# Side-chain requirements of a minibinder against Swit_0572

The site on Swit_0572, a UPF0102 protein from Rhizorhabdus wittichii, mixes nonpolar side chains, charged groups and exposed backbone across helix, strand and loop. A binder must cover this surface while compensating each polar group for the water it loses. All structures and binding effects described here come from computation, and none is measured experimentally.

Target sequence: MNRRAAAERQGRTGERIAAWWLRLHGWRIVGSRVKTRRGEVDLIARRGRTLAFVEVKTRGDAAGLATAIDEYRLRRVAAAAEALLPRYGVGVENVRIDVMLVRPWRRPVHLTNVWHGQ

Starting binder, 77 residues: MKEKVRKLVEKEIRKVKEKYGISEEEFEKYKRVFVEVGEALIDGRTVSNEDGSVLQRATHRFGLLDLLKRIARLVDQ

Each mutant is made from, and compared with, the reference: the best design so far, initially the starting binder.

## Binder helix 4 at target Ala66 and Ile69

Leu68→Gln is predicted to weaken binding greatly. In the reference, this helix 4 leucine rests against target Ala66 and Ile69, whereas the mutant cannot be placed reliably on the target. An amide probably gives up water here without finding a hydrogen-bond partner.

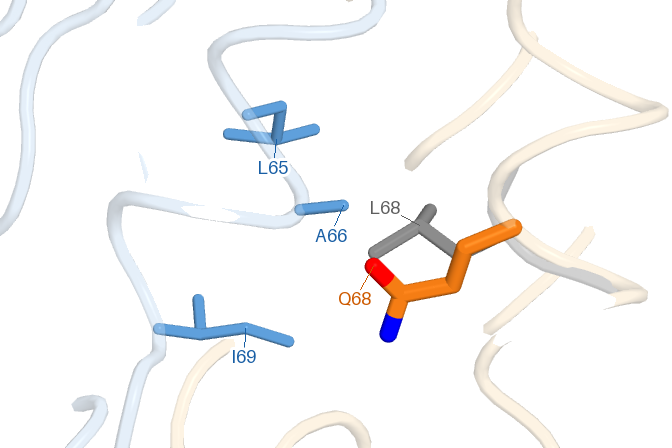
Leu68→Gln beside target Leu65, Ala66 and Ile69, with the old side chain gray, the new one orange and target residues blue. Here and below, any dashes link polar atoms that lie close in one sampled model; the text counts only contacts that most of the models share.

With Leu68→Tyr, predicted affinity is also far lower, and no dependable binding mode emerges. The ring is hydrophobic, but it is bulky, rigid and tipped with a hydroxyl. Together, the two mutants suggest that target Ala66 and Ile69 suit an aliphatic partner of about leucine's size.

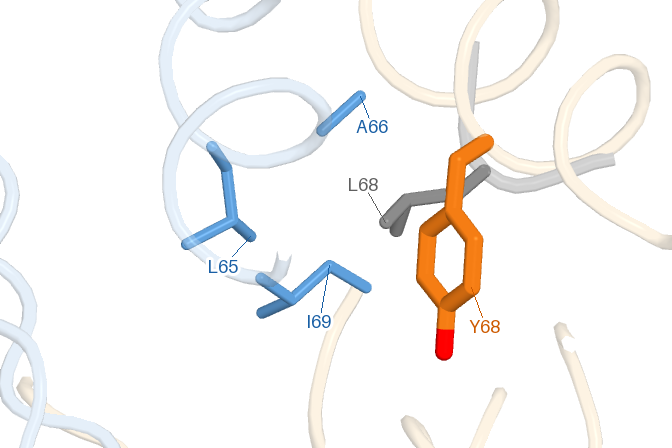
Leu68→Tyr beside target Leu65, Ala66 and Ile69.

## The target's C-terminal segment and the patch around its Ala62

Ser53→Leu reduces predicted binding. The helix 3 serine lies against target Trp115 and His116 and hydrogen-bonds to the His116 backbone. A leucine side chain cannot form that bond, which may explain the loss, although the mutant's placement is uncertain.

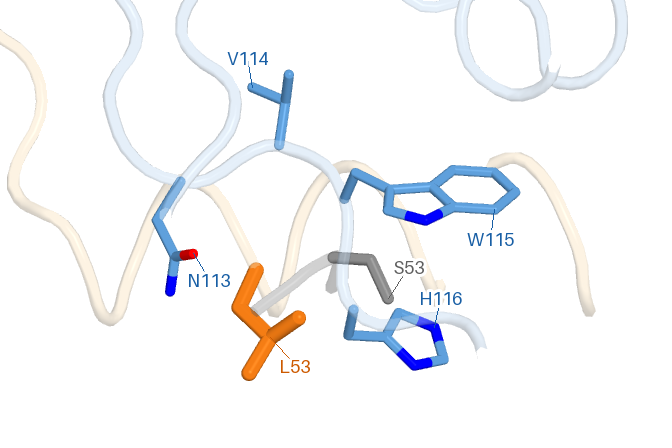
Ser53→Leu near target Val114, Trp115 and His116.

Leu41→His + Leu55→Phe + Gln56→Glu + Ala72→Lys is strongly disfavored by the calculation. In the reference, binder Leu41 meets target Ala62 and Leu65, binder Leu55 meets target Ile69, and binder Ala72 meets target Ala62; Gln56 only grazes the target. The mutant has no well-defined complex. Polar groups on the nonpolar patch are a plausible cause, but no single change can be blamed.

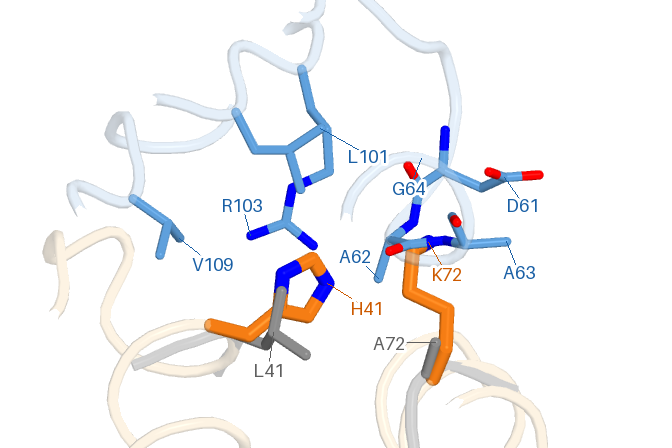
Leu41→His + Ala72→Lys near target Asp61, Ala62, Arg103 and Val109.

Predicted affinity falls sharply with Gly52→Ala. The helix 3 glycine makes only marginal contact with target Asn113, Val114 and His116, yet adding a methyl group leaves the binder without a reliable position. The contacts do not explain so large an effect.

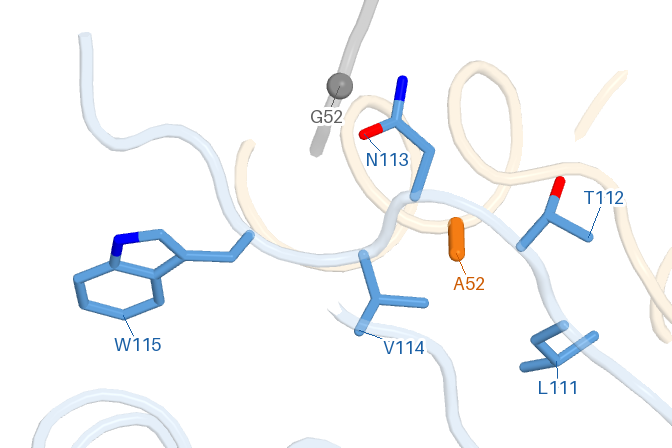
Gly52→Ala alongside target Leu111 through Trp115.

Asp43→Glu + Asn49→Ser + Gln56→Phe + His60→Arg is predicted to strengthen binding, and all four changes enter the reference. Where binder Gln56 skimmed the surface, Phe56 settles against target Leu74, Val114, Trp115 and His116, plausibly burying more nonpolar area. Binder Asn49 had a backbone hydrogen bond to target Asn113; Ser49 still touches that residue and bonds to target Arg96 and Thr112.

Binder Arg60 engages target Glu71 more fully than histidine did, while position 43 stays in faint contact with target Arg107. Elsewhere, binder Leu41 reaches target Val109, and binder Ser48 gains a backbone hydrogen bond to target Thr112. The share owed to each change is unresolved.

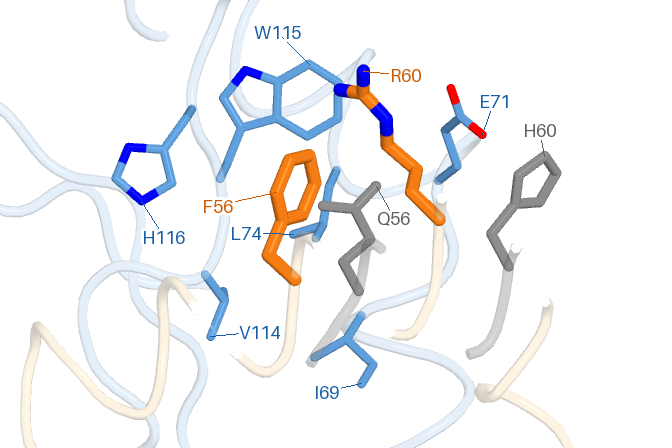
Gln56→Phe + His60→Arg among target Glu71, Leu74, Val114, Trp115 and His116.

## The target strand and neighboring nonpolar surface

Predicted binding is greatly reduced for Ile42→Met + Val47→Asp + Leu68→Met + Ala72→Leu. In the reference, Val47 in the binder loop pairs its backbone with target His110 and Thr112 and leans on target Leu111. Binder Ile42 has a backbone hydrogen bond to target Arg106, while binder Leu68 and Ala72 cover target Ala66, Ile69 and Ala62. No trustworthy complex is found for the mutant. A charge beside target Leu111 or crowding at target Ala62 could each contribute.

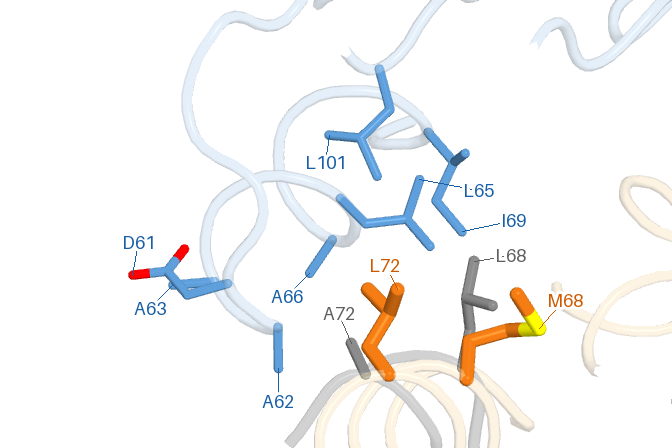
Leu68→Met + Ala72→Leu facing target Ala62, Leu65, Ala66 and Ile69.

Leu41→Gln + Gly44→Ala + Ser49→Asn + Ala72→Gly gives much lower predicted affinity, with the binding mode unresolved. The changes put an amide where binder Leu41 met target Leu65 and Val109, enlarge a loop glycine near target Pro108, replace the serine bonded to target Arg96 and Thr112, and remove a methyl group from target Ala62's side. Lost contacts and altered backbone preferences may both matter.

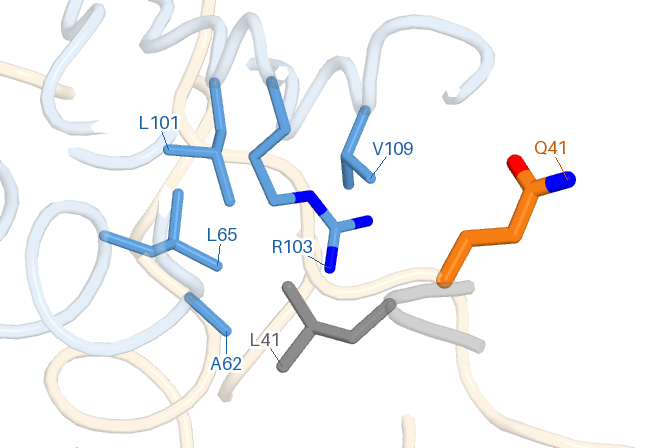
Leu41→Gln near target Ala62, Leu65, Arg103 and Val109.

With Gly52→Ser, predicted affinity rises, and the mutant becomes the reference. Glycine hardly engaged the target, but serine contacts target Leu111 and hydrogen-bonds to the Thr112 backbone. Since alanine is disfavored here, the hydroxyl probably compensates for the added bulk. Binder Arg60 also gains a bond to the target Gln118 backbone. The improvement comes despite binder Leu41, Ser48 and Ser49 losing interactions with target Val109, Thr112 and Arg96, respectively.

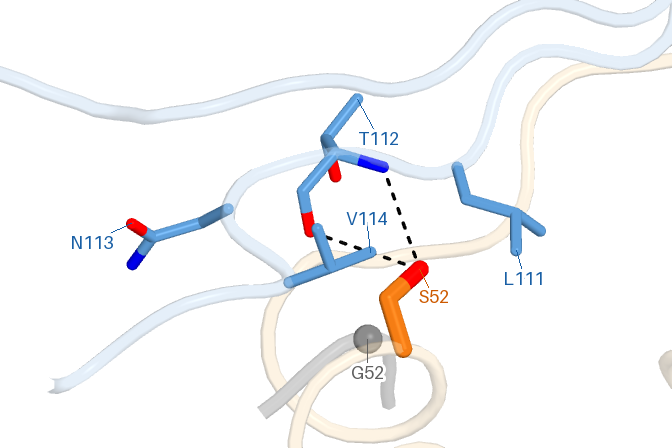
Gly52→Ser alongside target Leu111, Thr112, Asn113 and Val114.

## The target's acidic residues

Arg45→Met + Phe56→Arg + Arg60→Gln + Leu65→Ala is predicted to weaken binding substantially. Binder Met45 preserves the backbone pairing with target Pro108 and His110. Binder Arg56 touches target Ile69 and bonds to the Val114 backbone, but gives up the ring's contacts with target Glu71, Leu74, Val114 and Trp115. Binder Gln60 offers target Glu71 a hydrogen bond in place of a salt bridge, and binder Ala65 scarcely reaches the Ala66 and Ile69 surface of the target that leucine covered. Binder Leu41 also loses its nonpolar contacts. These combined losses apparently outweigh the new contacts made by binder Ala40, Ser49 and Thr59.

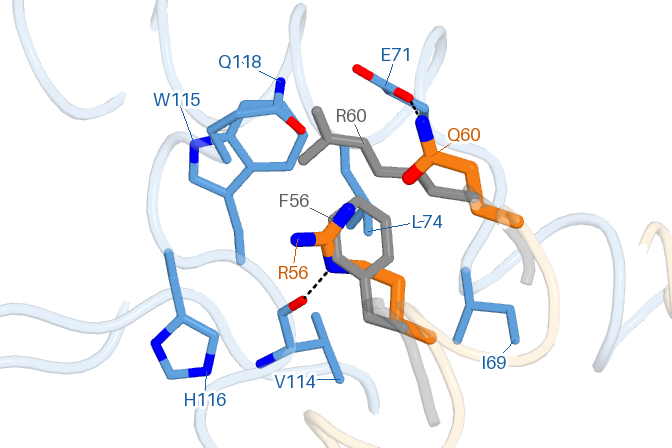
Phe56→Arg + Arg60→Gln among target Ile69, Glu71, Leu74, Val114 and Trp115.

Asp76→His is heavily disfavored by the calculation. Although this helix 4 aspartate sits near the like charge of target Asp61, it contacts both Asp61 and Ala62 and hydrogen-bonds to the Ala62 backbone. Histidine instead lies against target Arg106, while binder Leu41 loses target Ala62 and Leu65, and binder Ser52 loses target Leu111. The aspartate's anchoring seems to be worth more than relief from repulsion.

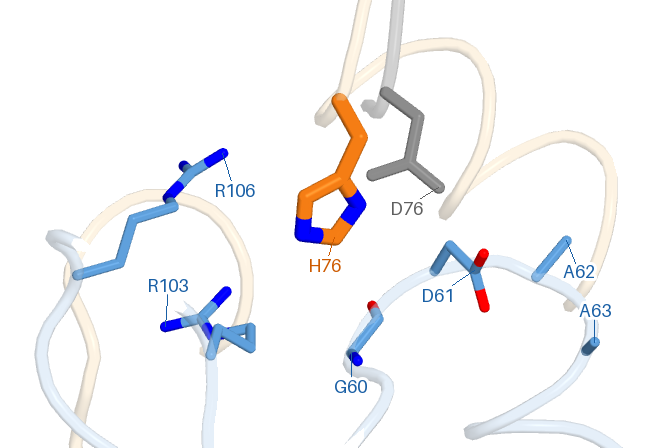
Asp76→His near target Asp61, Ala62 and Arg106.

Predicted binding is essentially unchanged by Leu65→Lys, so the reference keeps leucine. On binder helix 4, lysine retains target Ala66 but exchanges target Ile69 for a salt bridge with target Asp70. Binder Thr59, Lys69 and Arg73 gain contacts as binder Leu41 loses some, and the trade appears roughly even.

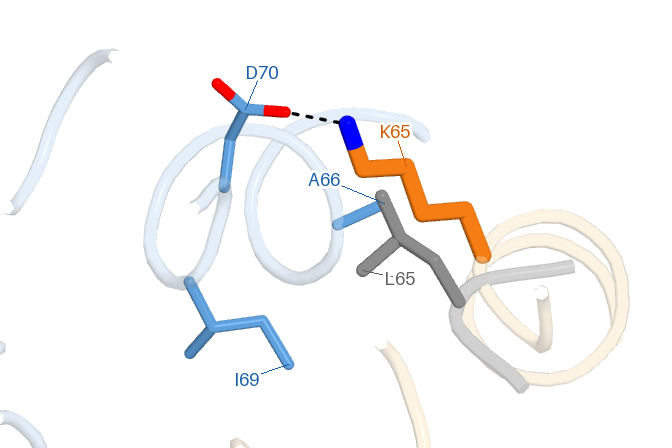
Binder Leu65→Lys beside target Ala66, Ile69 and Asp70.

## Binder helices 1 to 3, on and off the contact face

Lys11→Glu leaves predicted affinity about the same and is not carried forward. Neither side chain at this helix 1 position keeps contact with the target, consistent with a tolerated charge reversal. Binder Leu68 loses contact with target Ile69 at no evident cost.

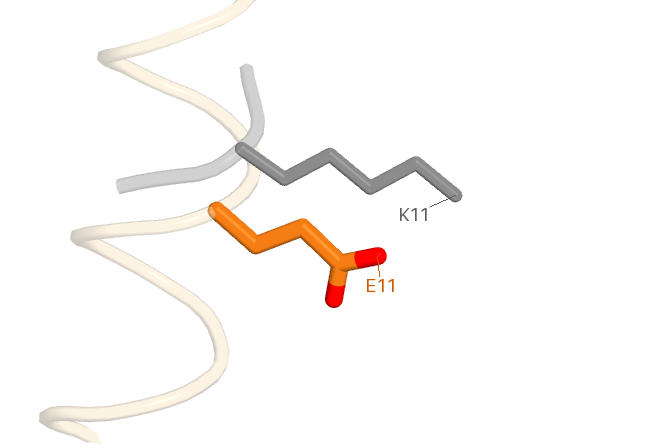
Lys11→Glu, with no target residue close enough to draw.

For Leu41→Trp, predicted affinity falls steeply. The helix 2 leucine fits against target Ala62 and Leu65 while its backbone bonds to target Arg103 and Arg106. The mutant has no convincing placement, suggesting that an indole is too large or poorly shaped for this spot despite being hydrophobic.

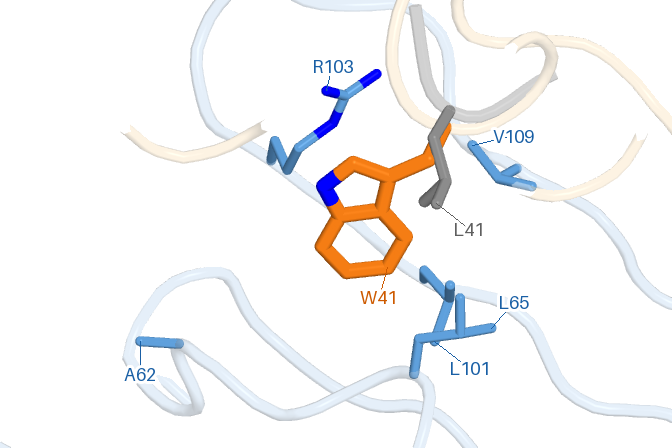
Leu41→Trp near target Ala62, Leu65, Leu101, Arg103 and Val109.

Val54→Glu improves predicted binding and joins the reference. Neither residue at this helix 3 position touches the target consistently. Binder Val47 loses its backbone pairing with target Thr112, and binder Arg60 its bond to target Gln118, so the contacts do not account for the gain. Glutamate generally suits a helix better than valine does, which could help indirectly.

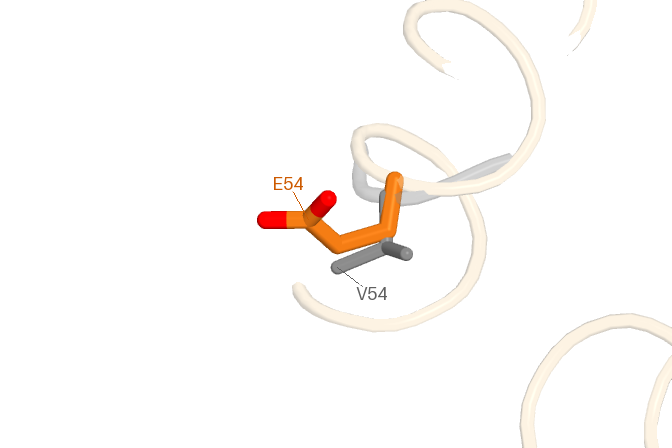
Val54→Glu, with no target residue near enough to show.

Ser52→Arg is predicted to weaken binding severely. Serine nestles against target Leu111 and Thr112 and bonds to the Thr112 backbone, whereas the arginine mutant cannot be positioned with confidence. Its long, charged side chain probably cannot fit where the short hydroxyl does.

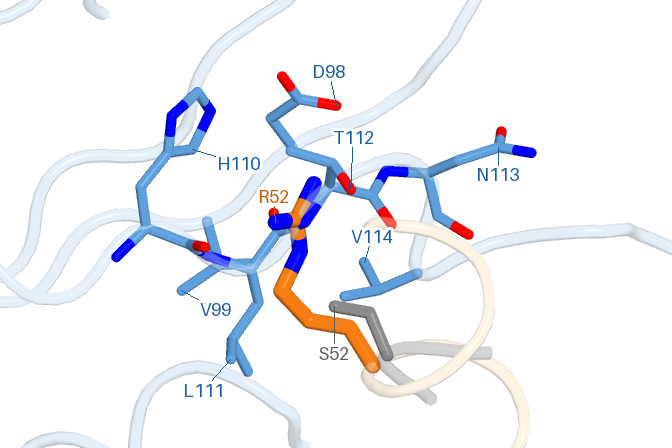
Ser52→Arg near target Asp98, Leu111, Thr112 and Val114.

## The complete interface

The best design carries Asp43→Glu + Asn49→Ser + Gly52→Ser + Val54→Glu + Gln56→Phe + His60→Arg. Its predicted affinity is much higher than that of the starting binder, and its interface is modelled with confidence.

Final sequence: MKEKVRKLVEKEIRKVKEKYGISEEEFEKYKRVFVEVGEALIEGRTVSSEDSSELFRATRRFGLLDLLKRIARLVDQ

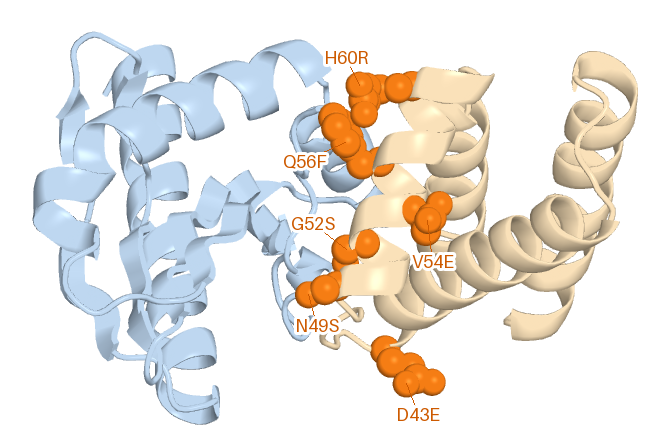
The final complex, with the target pale blue, the binder pale orange and side chains that differ from the start as orange spheres.

The predictions favor a binder that covers the target's Ala62 to Ile69 surface with aliphatic side chains, notably leucine at binder positions 41 and 68, accompanied by Leu55 and Ala72. Binder position 65 accepts leucine or lysine, and Asp76 anchors helix 4 to target backbone. Binder residues 45 and 47 supply backbone pairing along the target strand, followed by small hydrogen-bonding serines at 52 and 53. Binder Ser49, an aromatic Phe56 against target Leu74, Val114 and Trp115, and a cationic Arg60 opposite target Glu71 are favored as a group with Glu43. Away from the contacts, glutamate is preferred to valine at binder position 54.

The calculations argue against glutamine or tyrosine at binder position 68, tryptophan at 41, alanine or arginine at 52, leucine at 53 and histidine at 76. They also disfavor combinations that replace nonpolar contacts with polar or charged side chains.